Researcher: This site poses an awkward problem: a helical face crowded with acidic side chains, next to aromatic ones. A binder has to satisfy the carboxylates it takes out of water while also fitting against the rings. The target is a DUF1508 domain-containing protein from Alphaproteobacteria, and the binder is an antibody Fv, numbered sequentially along each chain.

The target sequence is: MKRETANRLCPRLGGMLEVIIERWTNPDGSTDYMWSVWQSGNRIQMSGTYPTSDAAEADAFEFCTETLNGTPDRVSRL

The starting heavy and light chains are: VH: EVQLQESGTELVKPGASVKISCKASGYTFTTNATHWVKQRPEQGLEWIGYINTNNGNTKYNEKFKVKATLTADQSSSTAYMQLNSLTSEDSAVYFCKRRVYQGGLKEYWGQGTTLTVSS VL: DIELTQSPSSLSASLGGKVTITCKASQDVGYYLGWYQHKPGKGPRLLIHYRGSLLPGIPSRFRGSGSGRDYSFSISNLEGGDIATYYCLQKRGSRTFGGGTKLEIK

Structure prediction before any mutation:
Amino acid sequence: MKRETANRLCPRLGGMLEVIIERWTNPDGSTDYMWSVWQSGNRIQMSGTYPTSDAAEADAFEFCTETLNGTPDRVSRL
Amino acid sequence: EVQLQESGTELVKPGASVKISCKASGYTFTTNATHWVKQRPEQGLEWIGYINTNNGNTKYNEKFKVKATLTADQSSSTAYMQLNSLTSEDSAVYFCKRRVYQGGLKEYWGQGTTLTVSS
Amino acid sequence: DIELTQSPSSLSASLGGKVTITCKASQDVGYYLGWYQHKPGKGPRLLIHYRGSLLPGIPSRFRGSGSGRDYSFSISNLEGGDIATYYCLQKRGSRTFGGGTKLEIK
Repeated sequence: MKRETANRLCPRLGGMLEVIIERWTNPDGSTDYMWSVWQSGNRIQMSGTYPTSDAAEADAFEFCTETLNGTPDRVSRL
Repeated sequence: EVQLQESGTELVKPGASVKISCKASGYTFTTNATHWVKQRPEQGLEWIGYINTNNGNTKYNEKFKVKATLTADQSSSTAYMQLNSLTSEDSAVYFCKRRVYQGGLKEYWGQGTTLTVSS
Repeated sequence: DIELTQSPSSLSASLGGKVTITCKASQDVGYYLGWYQHKPGKGPRLLIHYRGSLLPGIPSRFRGSGSGRDYSFSISNLEGGDIATYYCLQKRGSRTFGGGTKLEIK
């Protein structure tokens, strides 16, 4: 899921579905990951924490499939 | 807090149909899918399918595609499962479930609906 | 369908002890493996999803691990409230549950 985003960056009118995966470093040095799902610049949903970015991404895709009946147009990692 | 209330226990005859309901309260969104699960003591748990209560989209376990029909009424926050052509194999407890993200993922389950099919 | 073979089918353990339950998938399920607790008269309760991620409010004495086709679930410091049937669930394909493990505590 890397660098081949150019074809996925064509926005649909009012419907671009974007997943953002954020990495957070805790005070004890451990890392948590969270996802948020955005549509047309608005945050649809935010998750809790996951131990890996892959687990966060998997859950975000499930949310999009079941709740929004769609596949993300873009996945970004921060 | 979100609660899912299922319809009450049903005693029905073979060949009939039944419609089980699952009403959500304490949660005003209809964007989450409602899943249905069948539980029999000797067969454990089986996933039946889900319906998105906002747009009506469904996905079924192929095993249940003919047996079950999932519908929803967005205005009452209620999901329905109709079971057709009932046989003794349909005697089970049926659960509904929804996923909610509030400070992380939470799953909410109905109390279960016991269906008994007997002549 | 992806089959989940759960072992053992039942087990008995002491308060304060530890148990381990295994779940073997018929094919690679990756992160798409979770663990449910089910008590009679109640709906199942999701404890762990995506292999090892605890749901909010689930104590850390519940743990999940594994990869590929081989997964395990453990409960440490067993309490009477842990008496239940435990199921693994995969959602890589059409969702299927393991056969369940009945846990009794003496």

Modeller: The structures and binding effects are all computed, so however plausible, they remain unmeasured. Each variant is compared with the template, the best design up to that point.

Researcher: Take heavy asparagine 32 to proline, heavy glutamine 102 to serine and light arginine 95 to tyrosine. Asn32 grazes target Thr67, Gln102 has no lasting partner, and Arg95 forms salt bridges with target Glu62 and Glu66. What happens?

Modeller: Predicted affinity rises, and this becomes the template. Pro32 still grazes Thr67, and Tyr95 hydrogen-bonds to Glu62. Heavy Ser102 and Tyr101 make backbone hydrogen bonds with target Gly48, while Tyr101 trades its bonds to target Gln45 and Asp59 for one to Glu66. A better-seated CDR-H3 loop may outweigh the lost salt bridges, but no single change can take the credit.

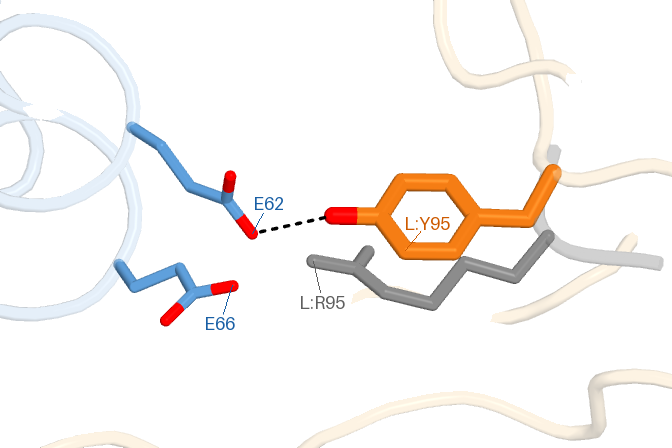
Light arginine 95 to tyrosine, with the old side chain gray, the new one orange, and target Glu62 and Glu66 blue. In every panel, a dashed line is a polar contact in that particular model; the discussion ignores those that don't recur across predictions.

Researcher: What about heavy tyrosine 101 to glutamine? Besides bonding to Gly48 and Glu66, it lies against target Trp35, Asp59 and Phe63.

Modeller: Predicted affinity falls. The binder repositions, and Gln101 only skims target Trp35, Gln45 and Phe63. An amide can hydrogen-bond, but probably cannot replace a broad ring among aromatic neighbours.

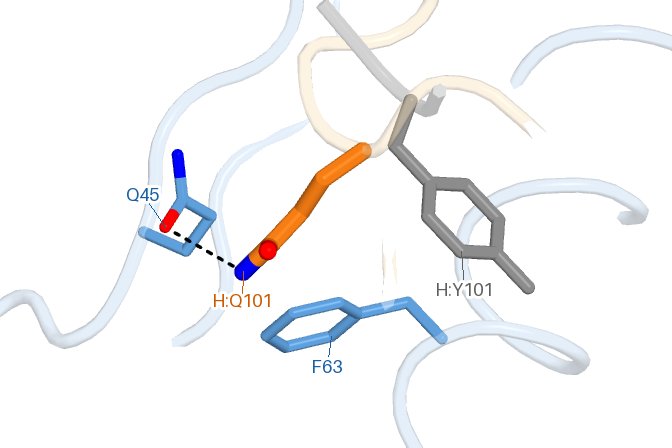
Heavy tyrosine 101 to glutamine, with target Gln45 and Phe63.

Researcher: Consider heavy tyrosine 50 to asparagine, asparagine 57 to tyrosine and serine 102 to glutamine. The old residues meet target Glu66, Asn69 and the Gly48 backbone, respectively.

Modeller: Here predicted affinity falls sharply. Neither Asn50 nor Tyr57 finds a stable partner, and Gln102 just brushes target Gln45. Losing both cover for Glu66 and the Gly48 bond could explain it, though the effects cannot be separated.

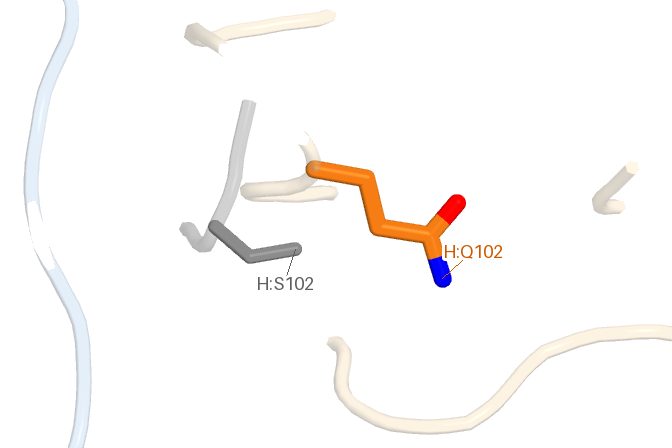
Heavy serine 102 to glutamine, with no target residue close enough to draw.

Researcher: And heavy tyrosine 101 to lysine, putting a positive charge where the ring meets target Trp35, Phe63, Asp59 and Glu66?

Modeller: There is a steep fall in predicted affinity. Lys101 holds no consistent contact, the binder moves, and heavy Ser102 lets go of target Gly48. Complementary charge apparently cannot substitute for the ring's shape.

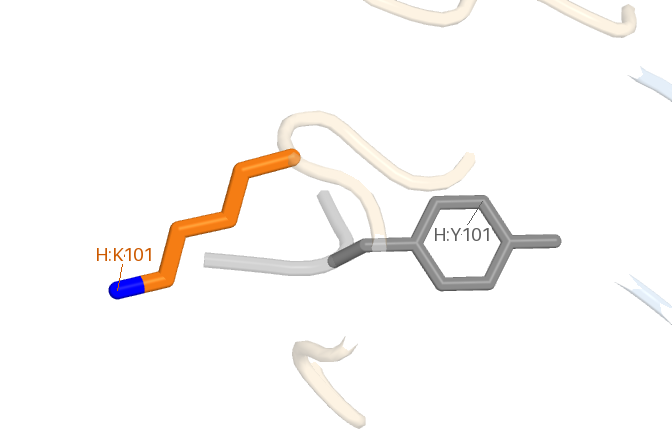
Heavy tyrosine 101 to lysine, with no target residue within drawing range.

Researcher: How do heavy asparagine 52 to aspartate, serine 102 to threonine and leucine 105 to tyrosine fare? Asn52 bonds to the backbone of target Glu66 and Thr67, Ser102 bonds to target Gly48, and Leu105 rests on target Tyr50.

Modeller: Predicted affinity falls. All the new side chains make only glancing contact, and the Gly48 bonds disappear. Aspartate lacks asparagine's hydrogen-bond donor and adds negative charge to an acidic site, which may contribute.

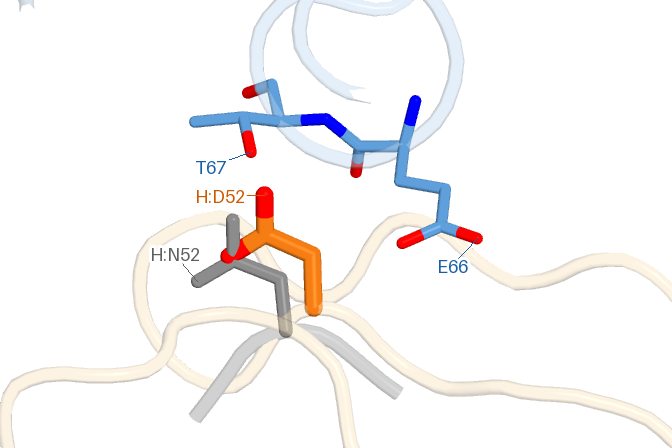
Heavy asparagine 52 to aspartate, beside target Glu66 and Thr67.

Researcher: What of light tyrosine 50 to asparagine? This CDR-L2 residue covers target Ala55, Ala58 and Asp59, and hydrogen-bonds to Asp59.

Modeller: The predicted affinity falls. Asn50 keeps Ala55 and a bond to Asp59 but no longer covers Ala58, and heavy Arg99 loses its salt bridge to Asp59. The small amide probably leaves too much of the helix bare.

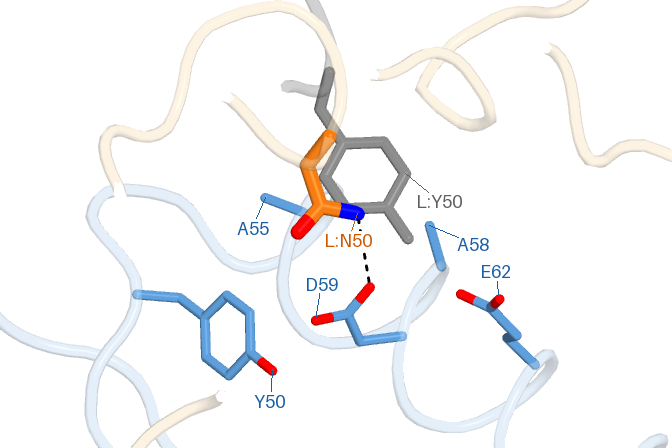
Light tyrosine 50 to asparagine, with target Tyr50, Ala55, Ala58, Asp59 and Glu62.

Researcher: Heavy Ala33, in CDR-H1, sits against target Glu66. What does alanine 33 to leucine do?

Modeller: Predicted affinity falls a long way. Leu33 still touches Glu66, but heavy His35, Tyr50 and Asn52 all lose their hold on it, and a new salt bridge from heavy Arg99 does not compensate. The extra bulk seems to crowd the glutamate out of its niche.

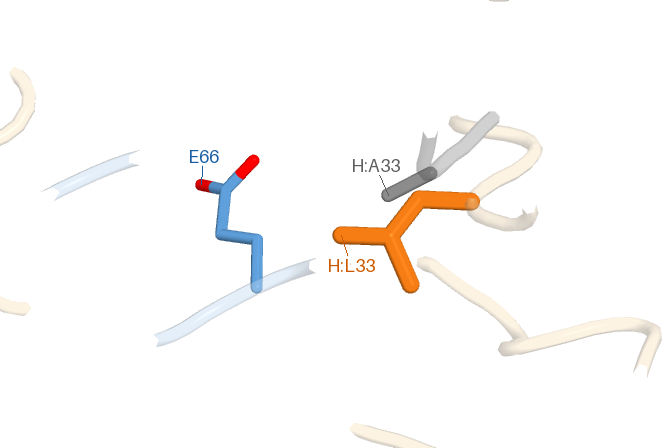
Heavy alanine 33 to leucine, next to target Glu66.

Researcher: Suppose we take heavy tyrosine 101 to methionine, offering a flexible, nonpolar chain where the ring meets target Trp35 and Phe63 and bonds to Glu66.

Modeller: The fall in predicted affinity is large. Met101 reaches target Gln45 and Phe63, but gives up Trp35, Asp59 and the hydrogen bonds. Hydrophobicity alone looks insufficient.

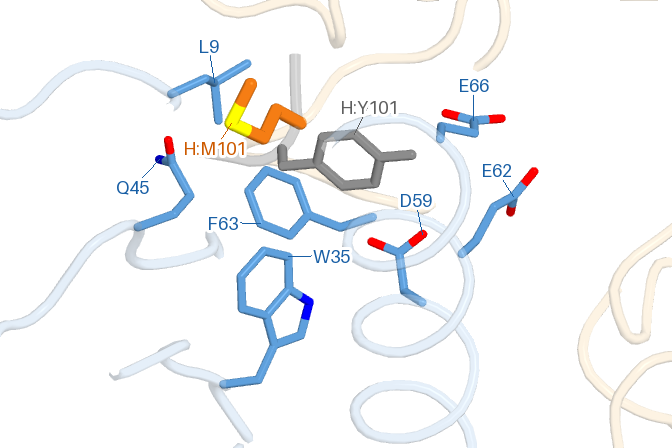
Heavy tyrosine 101 to methionine, among target Leu9, Trp35, Gln45, Asp59, Glu62, Phe63 and Glu66.

Researcher: What about heavy asparagine 52 to methionine, with light serine 53 to tyrosine and light tyrosine 95 to serine? Asn52 holds the target backbone at Glu66 and Thr67, Ser53 touches target Pro51, and Tyr95 bonds to target Glu62.

Modeller: Predicted affinity falls heavily. No reliable binding arrangement emerges, so the new contacts are unknown. Methionine cannot donate asparagine's side-chain hydrogen bonds, but any of these changes could be responsible.

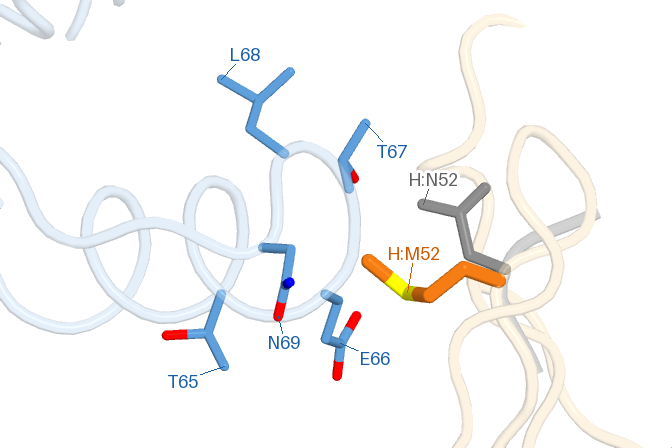
Heavy asparagine 52 to methionine, overlaid on the template's pose, with target Thr65 through Asn69.

Researcher: And heavy threonine 31 to serine? In the template, Thr31 only brushes target Thr67.

Modeller: Predicted affinity rises, and Ser31 joins the template. It hydrogen-bonds to target Glu66 and Thr67, while heavy Tyr101 settles against Glu66 and light Tyr31 gains a bond to target Asp54. Shedding the methyl group probably lets the hydroxyl turn toward its partners.

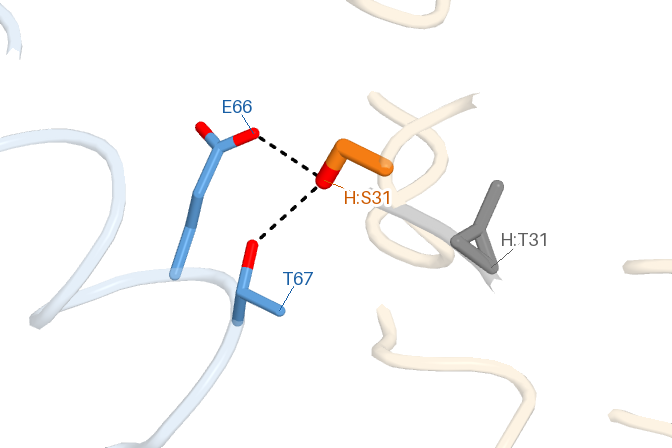
Heavy threonine 31 to serine, with target Glu66 and Thr67.

Researcher: How about light tyrosine 50 to phenylalanine? The ring covers target Ala55, Ala58 and Asp59, and the residue now hydrogen-bonds to both Asp59 and Glu62.

Modeller: Predicted affinity falls. Phe50 keeps the coverage and also touches target Tyr50, but the hydrogen bonds are gone. Taken with the asparagine variant, this suggests the position needs ring and hydroxyl together.

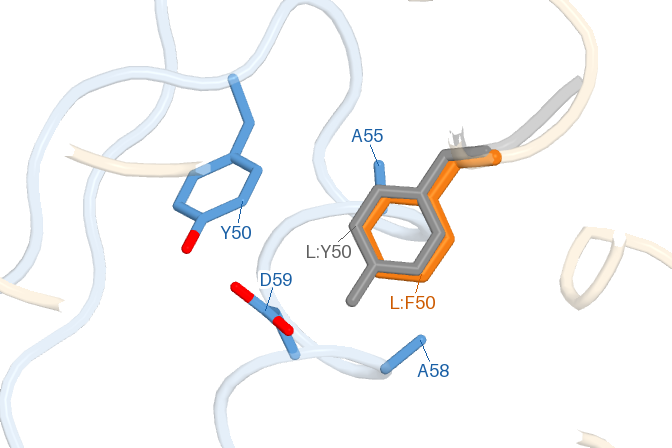
Light tyrosine 50 to phenylalanine, with target Tyr50, Ala55, Ala58 and Asp59.

Researcher: Take heavy tyrosine 101 to valine. The tyrosine now spans target Trp35, Gln45, Asp59, Glu62, Phe63 and Glu66, and still bonds to Gly48 and Glu66.

Modeller: Predicted affinity falls steeply. Val101 retains only Gln45 and Phe63. A short, branched side chain presumably cannot bridge from the target's strands to its helix.

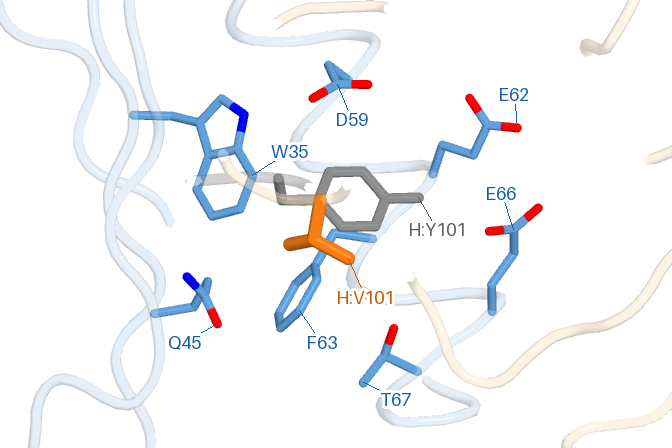
Heavy tyrosine 101 to valine, amid target Trp35, Gln45, Asp59, Glu62, Phe63, Glu66 and Thr67.

Researcher: Light Leu55, in CDR-L2, has no regular contact with the target. What comes of leucine 55 to alanine?

Modeller: A rise in predicted affinity, so Ala55 enters the template. It makes no lasting contact either, which leaves the gain unexplained. An indirect effect on nearby loops is only a guess.

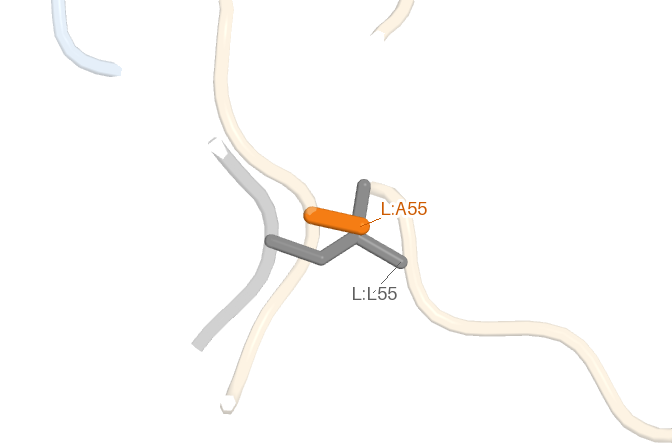
Light leucine 55 to alanine, with no target residue near enough to show.

Researcher: Consider heavy asparagine 54 to leucine, heavy tyrosine 101 to isoleucine and light tyrosine 50 to leucine. Asn54 has no settled partner, while Tyr101 meets target Trp35, Phe63 and Glu66, and light Tyr50 bonds to target Asp59 and Glu62.

Modeller: Predicted affinity falls markedly, and the binder sits differently. Leu54 stays unengaged, Ile101 touches only Phe63, and Leu50 only target Tyr50. Removing both tyrosines is the likely cause, given the single changes at those positions.

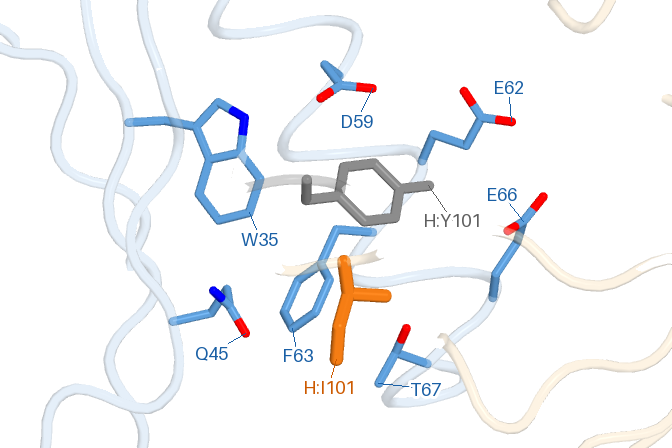
Heavy tyrosine 101 to isoleucine, with target Trp35, Gln45, Asp59, Glu62, Phe63, Glu66 and Thr67.

Researcher: What about light glycine 30 to arginine, tyrosine 31 to lysine and serine 94 to glycine? Only Tyr31 engages the target, bonding to Thr52 and lying against Asp54 and Ala55.

Modeller: They bring a large fall in predicted affinity. None of the new residues holds the target, even with Asp54 available to the added positive charges. The missing ring may be the main cost, though moving glycines could also alter the loops.

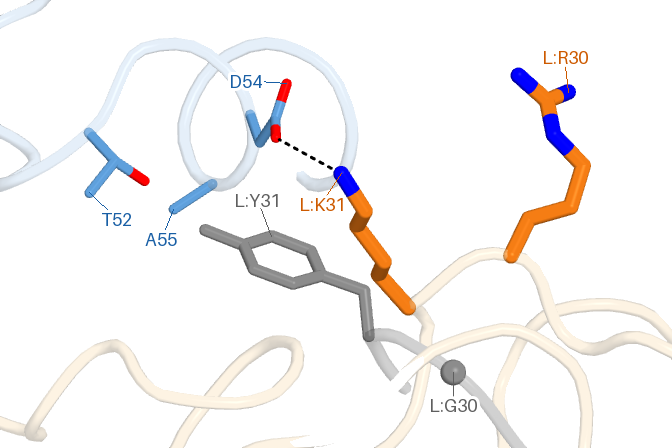
Light tyrosine 31 to lysine and glycine 30 to arginine, with target Thr52, Asp54 and Ala55.

Researcher: And heavy asparagine 55 to glutamate, heavy glycine 104 to serine and light tyrosine 95 to phenylalanine? Their contacts are faint: Asn55 with target Thr67, Gly104 with target Gly48 through Tyr50 and Asp59, and Tyr95 with target Glu62.

Modeller: Predicted affinity falls. Glu55 skims target Thr67 through Asn69, Phe95 grazes target Glu66, and Ser104 loses touch. Heavy Ser102 also drops its Gly48 bond, so glycine may help shape CDR-H3, though this variant does not isolate it.

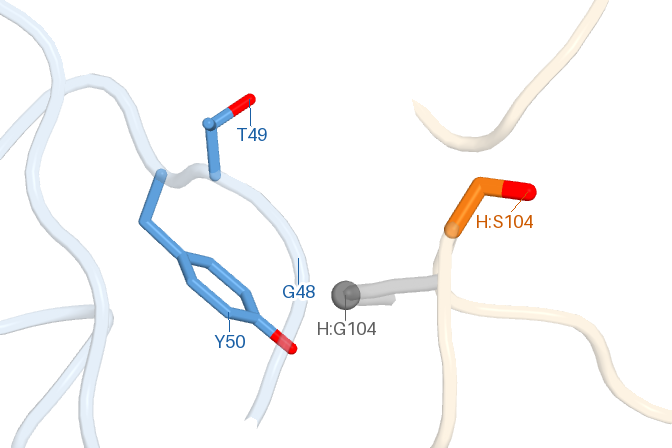
Heavy glycine 104 to serine, with target Gly48, Thr49 and Tyr50.

Researcher: Heavy Ser31 hydrogen-bonds to target Glu66 and Thr67. What follows from serine 31 to aspartate?

Modeller: A fall in predicted affinity. Asp31 keeps the Thr67 bond but places its negative charge beside Glu66, and heavy Tyr101 loses that glutamate. Repulsion is the probable reason.

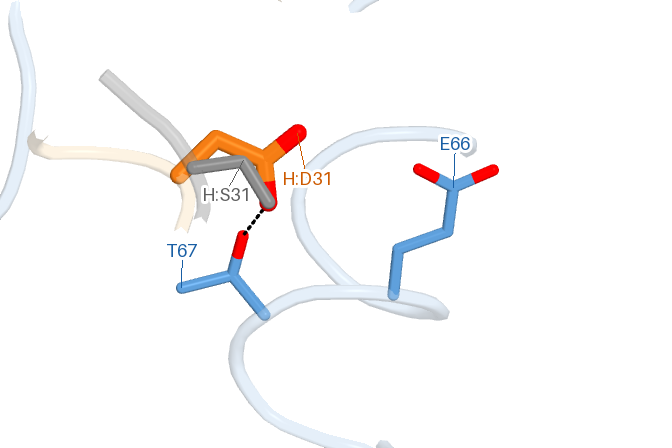
Heavy serine 31 to aspartate, beside target Glu66 and Thr67.

Researcher: What about heavy phenylalanine 29 to tryptophan? Phe29 only just reaches target Gln45.

Modeller: Predicted affinity falls sharply. Trp29 has no persistent target contact, and heavy Tyr101 no longer rests against target Glu66. Those small differences hardly explain the drop. This position usually supports CDR-H1 from within, so a larger ring may distort the loop.

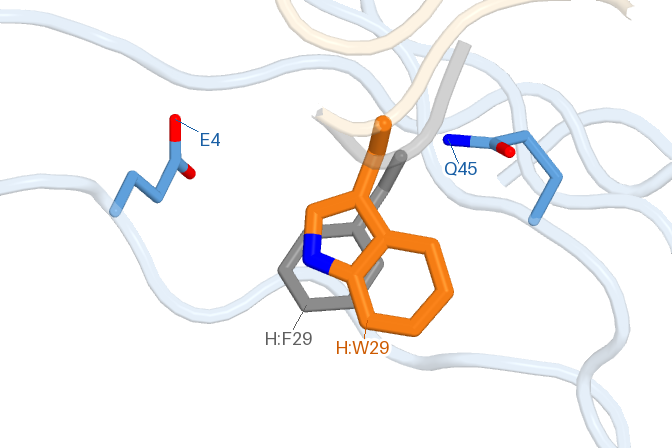
Heavy phenylalanine 29 to tryptophan, with target Glu4 and Gln45.

Researcher: Which design comes out best overall?

Modeller: The template carrying heavy Ser31, Pro32 and Ser102 with light Ala55 and Tyr95. Its predicted affinity is far above the start's, and its interface is modelled with confidence.

Its sequences are: VH: EVQLQESGTELVKPGASVKISCKASGYTFTSPATHWVKQRPEQGLEWIGYINTNNGNTKYNEKFKVKATLTADQSSSTAYMQLNSLTSEDSAVYFCKRRVYSGGLKEYWGQGTTLTVSS VL: DIELTQSPSSLSASLGGKVTITCKASQDVGYYLGWYQHKPGKGPRLLIHYRGSLAPGIPSRFRGSGSGRDYSFSISNLEGGDIATYYCLQKRGSYTFGGGTKLEIK

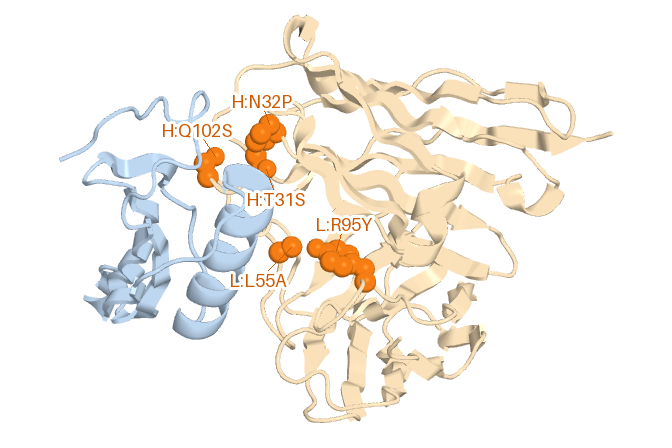
The final complex, with the target pale blue, the binder pale orange and the changed side chains as orange spheres.

Researcher: So what does this target want from a binder?

Modeller: The predictions favor tyrosines that cover surface and hydrogen-bond at once: heavy Tyr101 across target Trp35, Phe63 and Glu66, light Tyr50 along the helix at Asp59 and Glu62, and, less certainly, light Tyr31 by target Thr52 and Asp54.

Around target Glu66 they favor a close fit, with a small heavy Ala33, the heavy Tyr50 ring and neutral donors at heavy Ser31, His35 and Asn52. The CDR-H3 backbone should stay paired with target Gly48, while heavy Arg99 and light Lys91 supply salt bridges to the acidic helix.

They disfavor extra bulk at heavy 29 or 33, negative charge beside Glu66, and trading the key tyrosines for aliphatic, amide or positively charged side chains. Even on this acidic surface, shape and well-placed hydrogen bonds appear to count for more than added charge.